The target is a DUF4291 domain-containing protein.

Target sequence: MVALRQIRAQYDDRTIVVYQAYSSAIAEPALRAGTFVPPFSFGRMTWIKPSFLWLMHRSNWARKPGQERILAVRITREGWEEALSQAVLTTSHPDRVAQAPVHVQWDPERSLRGAALNHYSIQVGVGRGLIERYAKEWVVGITEVTSQARKAAELAQGGRAEKAKRLLPPERPYPVPRATAQRLDIDG

Starting minibinder sequence: MDIIDYLAENKTDELKVGIFYRLHAFVRRHPDTGAAEEARKLMRRMYHAFDEYYDFDALSVIQ

Predicted complex (target, then binder):
């Protein structure tokens, strides 16, 4: 039985990878600096997603305007878990969302071909109260994976799904404390 | 002034997300009303207008 709401991510002992898609104007300075810097806005909420395939669906495999550059953002697990500890599940507590520094939303996970699966991937919205800490304290490095994403899309489109799957990041279940799981509707 | 332009000029991202989910809660409680259909229309407009700014899949929350 596949867990309905499970965090799946690429992670090691100290860091977790989340994905963001931006224009070249935002991505290039961030790649040069190793973290987000202007014109990235610190006055705006930003959403981070550990699911590569969810972001590929959302960005139309980096073809959507303003989302042409796919960034693999490595952040500390301490920062990730602090964000989760402050999060409000948007569907359960809509009256608390405007004041919450972090939002969680569960969206259908996507297959390589873009089909909605019968389980969910997490999206985490980092609000204005934490975004500076995100960029300055939690981000440890940024890697661009746009070419890998486009190659995976090309292979999948050309009937080479098994080769495309080998380009996908090694995402696996990410453990959370029981209290966090109960608060955010995490099943595993 | 159009409601979308007003929200973009005057409200924070956190508040816009909060408004979106209050509309969603209303639709769930009153799904077969004219007001719910207007709320869905506004939710779809907000999703498309503010997508760059808070990047979530409105299909899962509009339904």
């Amino acid at each position: 039985m596949v867990a309905l709401r499970q965090i799946r991510a690429q992670y090691d002992d100290r860091t977790i990878v989340v994905y963001q898609a931006y224009s070249s104007a935002i991505a290039e300075p961030a790649l040069r600096a190793g973290t987000f810097v202007p014109p990235f806005s610190f006055g705006r909420m930003t959403w981070i997603k550990p699911s590569f395939l969810w972001l590929m669906h959302r960005s139309n495999w980096a073809r959507k305007p303003g989302q042409e550059r796919i960034l693999a953002v490595r952040i500390t697990r301490e920062g990730w878990e602090e964000a989760l500890s402050q999060a409000v599940l948007t569907t359960s507590h809509p009256d608390r969302v405007a004041q919450a520094p972090v939002h969680v939303q569960w969206d259908p996970e996507r297959s390589l071909r873009g089909a909605a699966l019968n389980h969910y991937s997490i999206q985490v919205g980092v609000g204005r109260g934490l975004i500076e800490r995100y960029a300055k304290e939690w981000v440890v490095g940024i890697t661009e994976v746009t070419s890998q994403a486009r190659k995976a899309a090309e292979l999948a489109q050309g009937g080479r799904a098994e080769k495309a799957k080998r380009l996908l990041p090694p995402e696996r279940p990410y453990p959370v404390p029981r209290a966090t799981a109960q608060r955010l509707d995490i099943d595993g | 002034m159009d409601i979308i332009d007003y929200l973009a000029e005057n409200k924070t991202d956190e508040l816009k997300v909060g408004i979106f989910y209050r509309l969603h809660a209303f639709v769930r409680r009153h799904p077969d009303t004219g007001a719910a259909e207007e709320a869905r229309k506004l939710m779809r407009r907000m999703y498309h207008a503010f997508d760059e700014y808070y990047d979530f899949d409105a299909l899962s929350v509009i339904q």

All structures and binding changes described here were predicted by computer, and none was measured at the bench.

## Variant 1: Y53D

As a result of Y53D, predicted affinity decreased. In the parent (the best design so far, here the starting sequence), Y53 sat in a binder loop and rested against target R44. An aspartate might look like a natural partner for that arginine, but the variant could not be placed reliably on the target. The charge apparently did not make up for losing the ring.

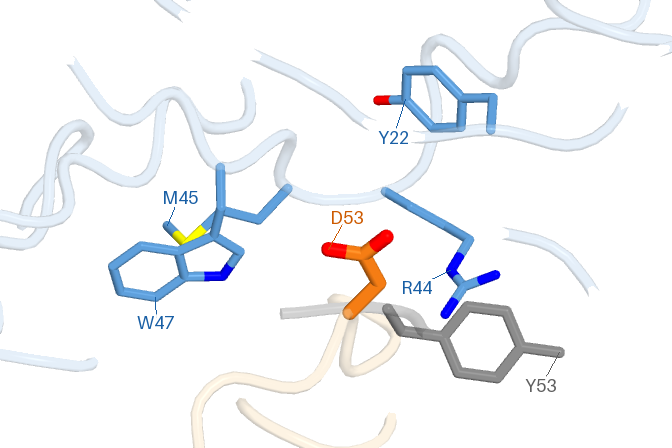
Y53D near target R44, M45 and W47, with the old side chain in gray, the new one in orange and target residues in blue. In every panel, a dashed line is a polar contact in that particular model; the discussion ignores those that don't recur across predictions.

## Variant 2: D55S

Carrying D55S, the binder formed a much stronger predicted interaction than the parent did. Loop residue D55 had lain against target W47 and formed salt bridges with target K49 and R58, whereas serine settled against target Q105. The backbone of binder Y53 gained a hydrogen bond to that glutamine, and binder F56 reached target W54 and H57.

In exchange, binder Y53 left target R44, and binder D51 and D57 lost their salt bridges to target R58 and R110, respectively. A small, neutral residue probably let the loop adopt a fit worth more than those charge pairs. This variant became the parent.

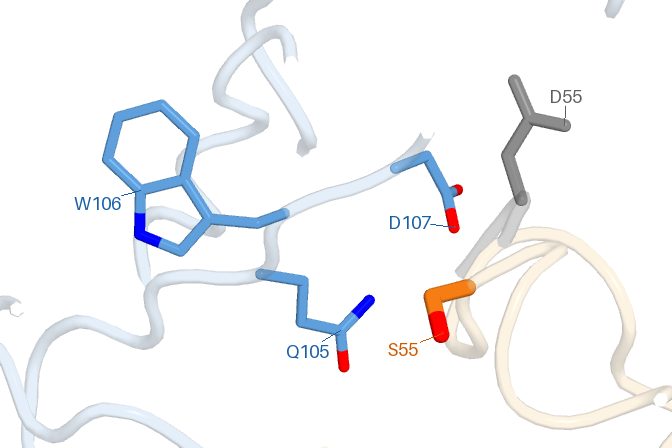
D55S near target Q105, W106 and D107, with the old binder laid onto the new pose.

## Variant 3: E14W+D57F

According to the structural model, E14W+D57F greatly decreased binding. E14, in binder helix 2, had fitted among target M45, A98, H103 and R128, pairing with the arginine's charge and hydrogen bonding to its backbone. D57, in binder helix 4, had made a backbone hydrogen bond to target D107.

No dependable binding mode emerged. Putting a bulky, uncharged ring in the glutamate's place is a plausible cause, although the effects of the two mutations cannot be separated.

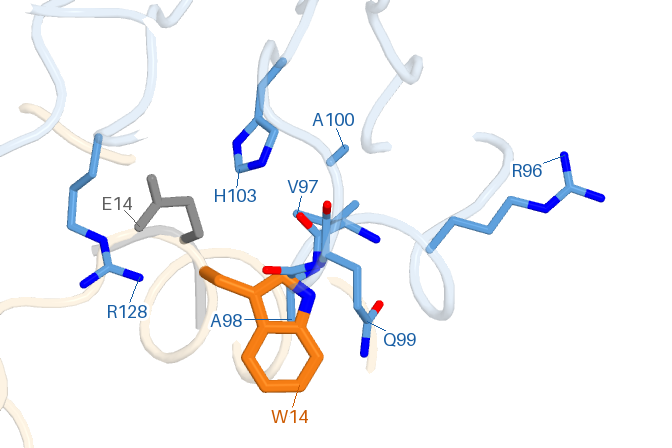
E14W near target A98, H103 and R128, with the variant laid onto the parent's pose.

## Variant 4: Y21Q

With Y21Q, the complex was predicted to form far less readily. Y21, in binder helix 2, had lain against target T90, T91 and Q105 and hydrogen bonded to the last of these. Glutamine can also form hydrogen bonds, but it lacks the broad, rigid face of a ring, which may be why the binder's position became uncertain.

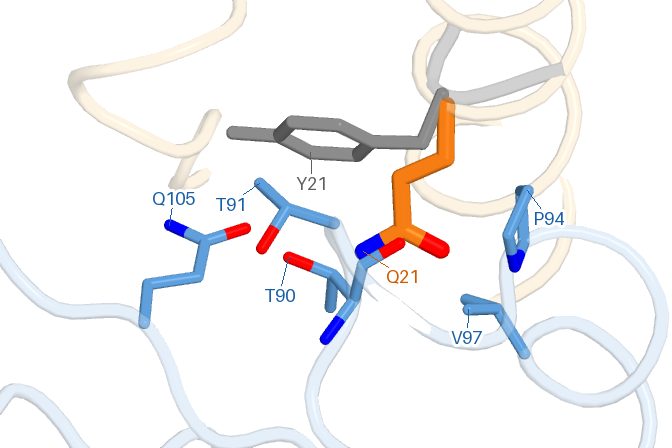
Y21Q near target T90, T91 and Q105, superimposed on the parent's pose.

## Variant 5: Y21V

The Y21V variant's predicted affinity was far lower than the parent's. Valine touched target T90 and P94 but gave up the tyrosine's contacts with target T91 and Q105. Binder Y53 also lost its hydrogen bonds to target R44 and Q105. Hydrophobic character alone seemed insufficient without the tyrosine's reach and hydroxyl group.

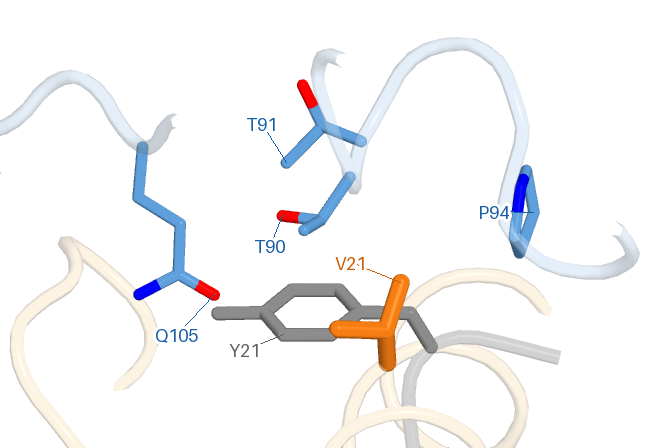
Y21V beside target T90, T91, P94 and Q105.

## Variant 6: Y21R

As a result of Y21R, computed affinity fell sharply. Arginine has both length and hydrogen bond donors, yet the variant had no convincing placement. A flexible, charged chain was presumably a poor substitute for a ring lying across target T90 and T91. The parent kept its tyrosine.

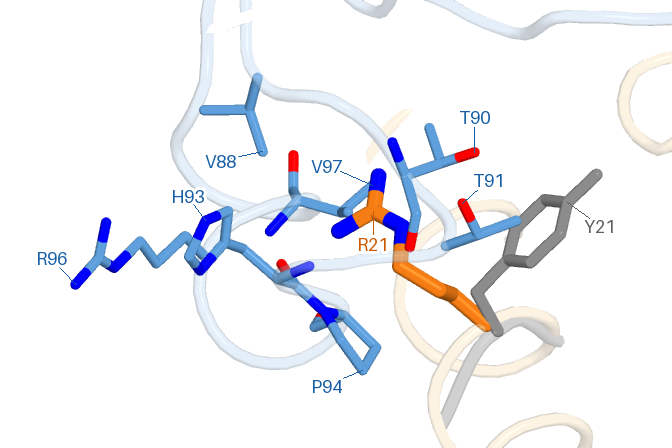
Y21R near target T90, T91 and P94, superimposed on the parent's pose.

## Variant 7: L15E+D57I

Carrying L15E+D57I, the binder formed a stronger modelled interaction than the parent. Position 15, in binder helix 2, only grazed target A98 before and after. Binder D57 had sat close to the negative charge of target D107, and isoleucine removed that pairing while making a backbone hydrogen bond to target R58.

The binder shifted, bringing its V17 and F56 onto target W47 and its Y47 into a hydrogen bond with target K64. Its loop let go of target Q105, and its F56 left target W54. Relief of charge repulsion may have helped, but this variant alone could not assign the credit. Both mutations were carried forward.

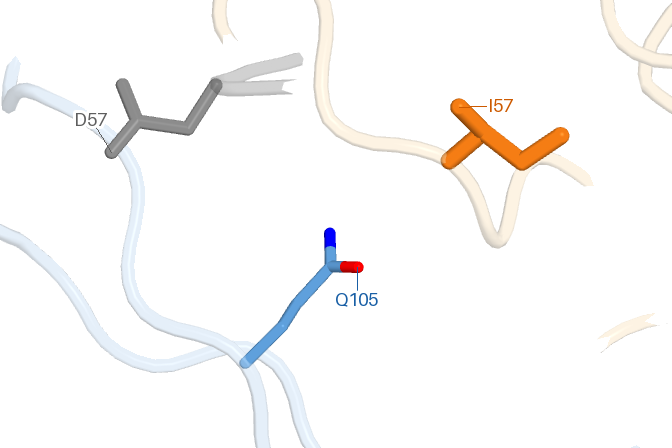
D57I and target Q105, with the old binder laid onto the new pose.

## Variant 8: E52L

According to the structural model, E52L increased binding. The glutamate in the binder loop had only skimmed target P65 and Q67, whereas leucine lay against target W47. The pose moved again, and binder Y53 settled among target W47, W54 and R58. Binder V17 and F56 left target W47, and the hydrogen bond to target K64 disappeared.

A nonpolar side chain suits the face of a tryptophan, and this one probably helped seat the loop on the target's aromatic patch. The variant became the new parent.

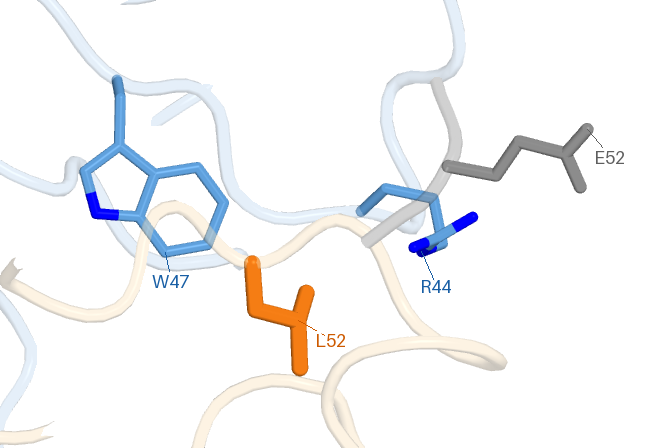
E52L near target R44 and W47, with the old binder laid onto the new pose.

## Variant 9: F56D

With F56D, the complex was expected to form less readily. F56, in binder helix 4, had rested against target H57, R58 and D107. Aspartate kept the backbone hydrogen bond to target D107 and added salt bridges to target R58 and R110, but it also brought a negative charge next to that target aspartate.

Farther away, binder T12 and D13 lost contacts with target R128, R44 and M45. The new salt bridges apparently could not offset the repulsion and lost packing.

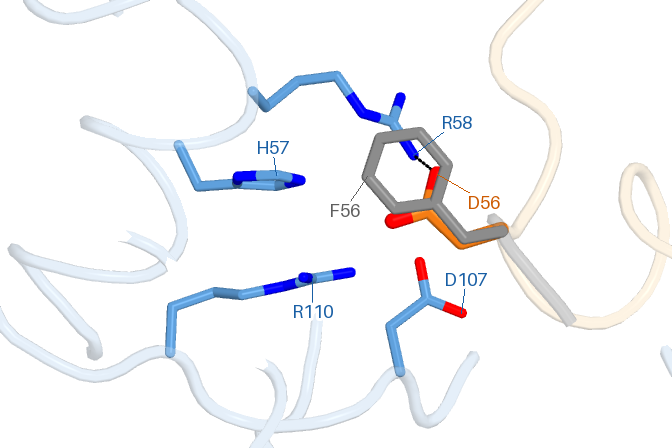
F56D among target H57, R58, D107 and R110.

## Variant 10: I57D

The I57D variant's affinity appeared far lower than the parent's in the prediction. In the parent's pose, binder I57 lay against target P108 and Y120, with its backbone hydrogen bonded to target D107. Aspartate only brushed this area, and binder D13 lost contacts with target R44 and M45.

Because this reversal left binder E15 in place, it showed that isoleucine mattered in its own right, at least in this parent. A nonpolar patch beside an acidic residue is likely a poor home for another acid.

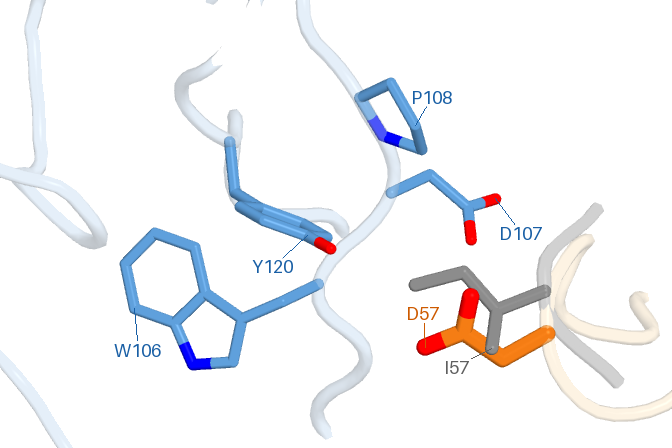
I57D beside target W106, D107, P108 and Y120.

## Variant 11: R22Y

As a result of R22Y, predicted affinity dropped steeply. Both side chains, projecting from binder helix 2, touched target P94. Binder V17 and Y53 gained contacts with target T90 and K49, respectively, while binder E14 stopped packing against target R128 and binder Y21 left target T91. The ring may have disturbed the seating of the helix, but these modest changes do not fully explain so large a loss.

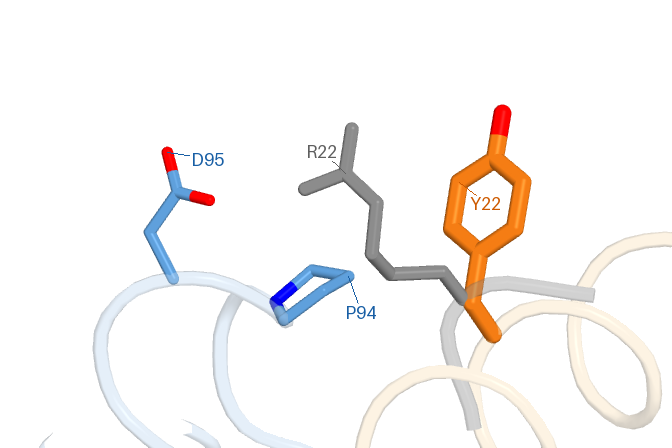
R22Y next to target P94 and D95.

## Variant 12: D13H+E14R

Carrying D13H+E14R, the binder had a much weaker predicted interaction than the parent. These neighbors in binder helix 2 had formed salt bridges with target R44 and R128 and hydrogen bonds to the backbone of target M45 and R128. The variant had no well-defined pose. Removing both acids and adding a positive charge near the arginines probably spoiled the charge match, though each mutation's share is unknown.

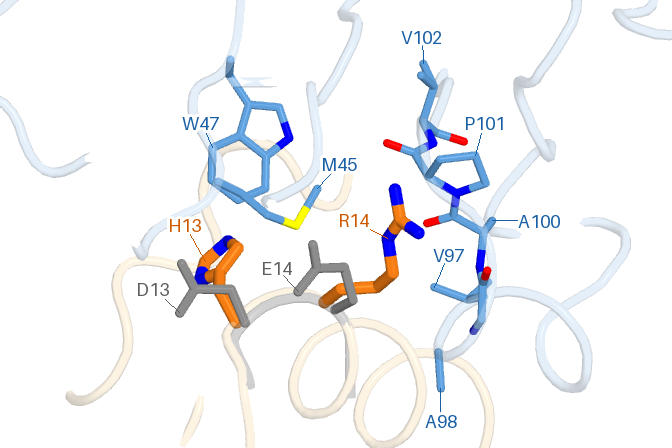
D13H+E14R near target M45, W47, V97 and A98, superimposed on the parent's pose.

## Variant 13: G18F+L52H

According to the structural model, G18F+L52H greatly reduced binding. G18, in binder helix 2, had sat just within reach of target P94, V97 and A98, where a phenyl ring may not fit. In the loop, histidine replaced the leucine on target W47 with something more polar. Either mutation could have been responsible, and the resulting complex was too uncertain to interpret.

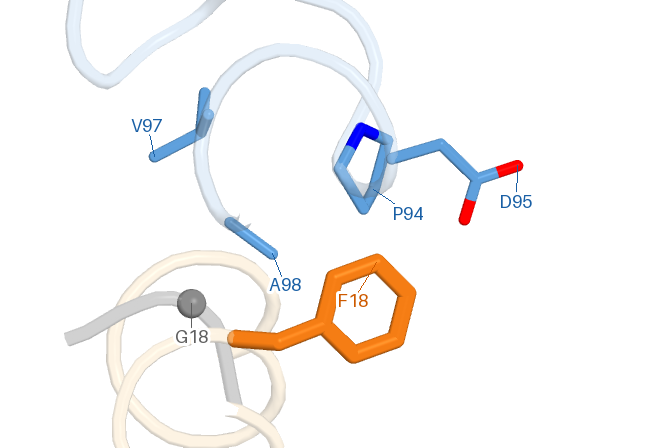
G18F facing target P94, D95, V97 and A98.

## Variant 14: E14M+F56R

With E14M+F56R, the complex was predicted to form much less readily. Methionine is roughly as long as glutamate but cannot reproduce its salt bridge with target R128. Arginine replaced the ring that had rested on target H57 and R58, and its charge might have been repelled by the latter. No trustworthy pose emerged, and neither mutation was tested alone.

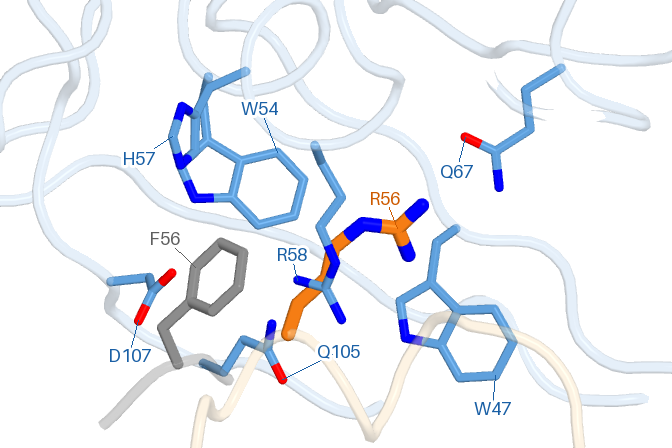
F56R near target W54, H57, R58 and D107, superimposed on the parent's pose.

## Variant 15: L52E+F56P

The L52E+F56P variant's computed affinity was far below the parent's. Glutamate abandoned target W47 and made a backbone hydrogen bond to target R58. Proline touched target W54 and D107 but lost the packing against target H57 and R58. The backbone hydrogen bond to target D107 also went, consistent with proline's lack of an amide hydrogen.

Between the mutated sites, binder Y53 traded target W54, R58 and Q105 for a hydrogen bond to target R44. Together, the mutations seemed to unseat this stretch of the binder.

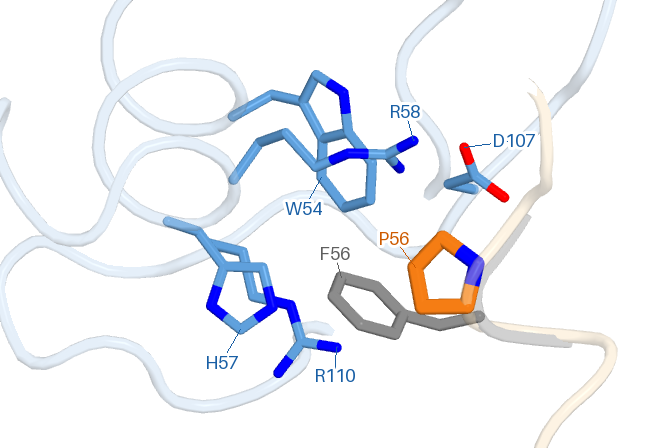
F56P among target W54, H57, R58 and D107.

## Variant 16: L52V

As a result of L52V, predicted affinity decreased greatly. Valine no longer lay against target W47 and only grazed target R44. Binder F56 picked up target W54, but binder Y53 lost its backbone hydrogen bond to target Q105, and binder E14 its packing against target R128. Valine is shorter than leucine and branches nearer the backbone, so this position probably depended on shape as well as hydrophobicity.

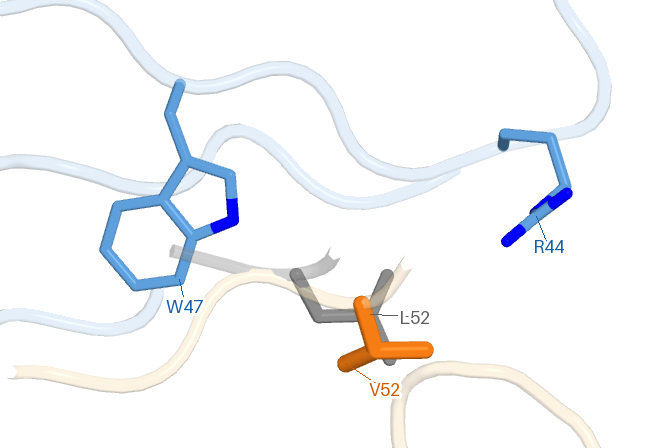
L52V near target R44 and W47.

## Variant 17: F56D+I57D

Carrying F56D+I57D, the binder formed a far weaker modelled interaction than the parent. Both aspartates kept backbone hydrogen bonds to target D107, but both crowded its negative charge, and the packing against target H57, P108 and Y120 was gone. Binder D13 again lost contacts with target R44 and M45.

Salt bridges from binder D56 to target R58 and from binder D51 to target R44 apparently could not compensate. The result agreed with those of the single mutations.

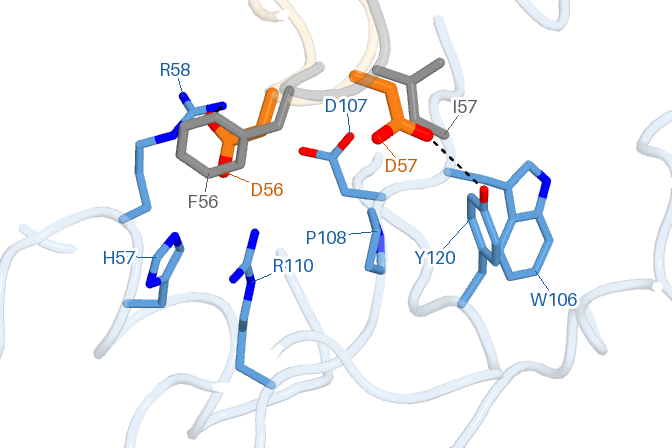
F56D+I57D beside target H57, R58, D107, P108 and Y120.

## The resulting design

The best design was variant 8, which carried L15E+E52L+D55S+D57I and was predicted to bind far better than the starting sequence.

Final sequence: MDIIDYLAENKTDEEKVGIFYRLHAFVRRHPDTGAAEEARKLMRRMYHAFDLYYSFIALSVIQ

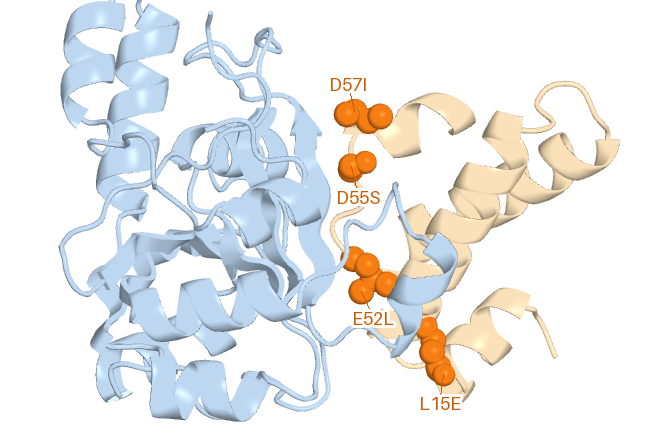
The final complex, with the target in pale blue, the binder in pale orange and side chains that differ from the start as orange spheres.

On binder helix 2, the predictions favored acids at positions 13 and 14, facing target R44 and R128, and tyrosine at 21, spanning target T90, T91 and Q105. Glutamine, valine and arginine all fell well short of that tyrosine. Binder V17 supplied nonpolar contact with target V97 and H103, and arginine was preferred to tyrosine at binder position 22. The case for the acids, and for keeping binder G18 small, is less direct because they were only changed in double mutants.

In the binder's loop and helix 4, the predictions favored leucine at 52 against target W47, tyrosine at 53 among the target's tryptophans, and a small, neutral serine at 55 beside target Q105. They also favored phenylalanine at 56 against target H57 and R58, and isoleucine at 57 against target P108 and Y120. The things to avoid were shortening the leucine and placing acids at any of these positions, especially near target D107. Despite the nearby target arginines, this stretch was predicted to gain more from well-fitted packing and backbone hydrogen bonds than from extra salt bridges.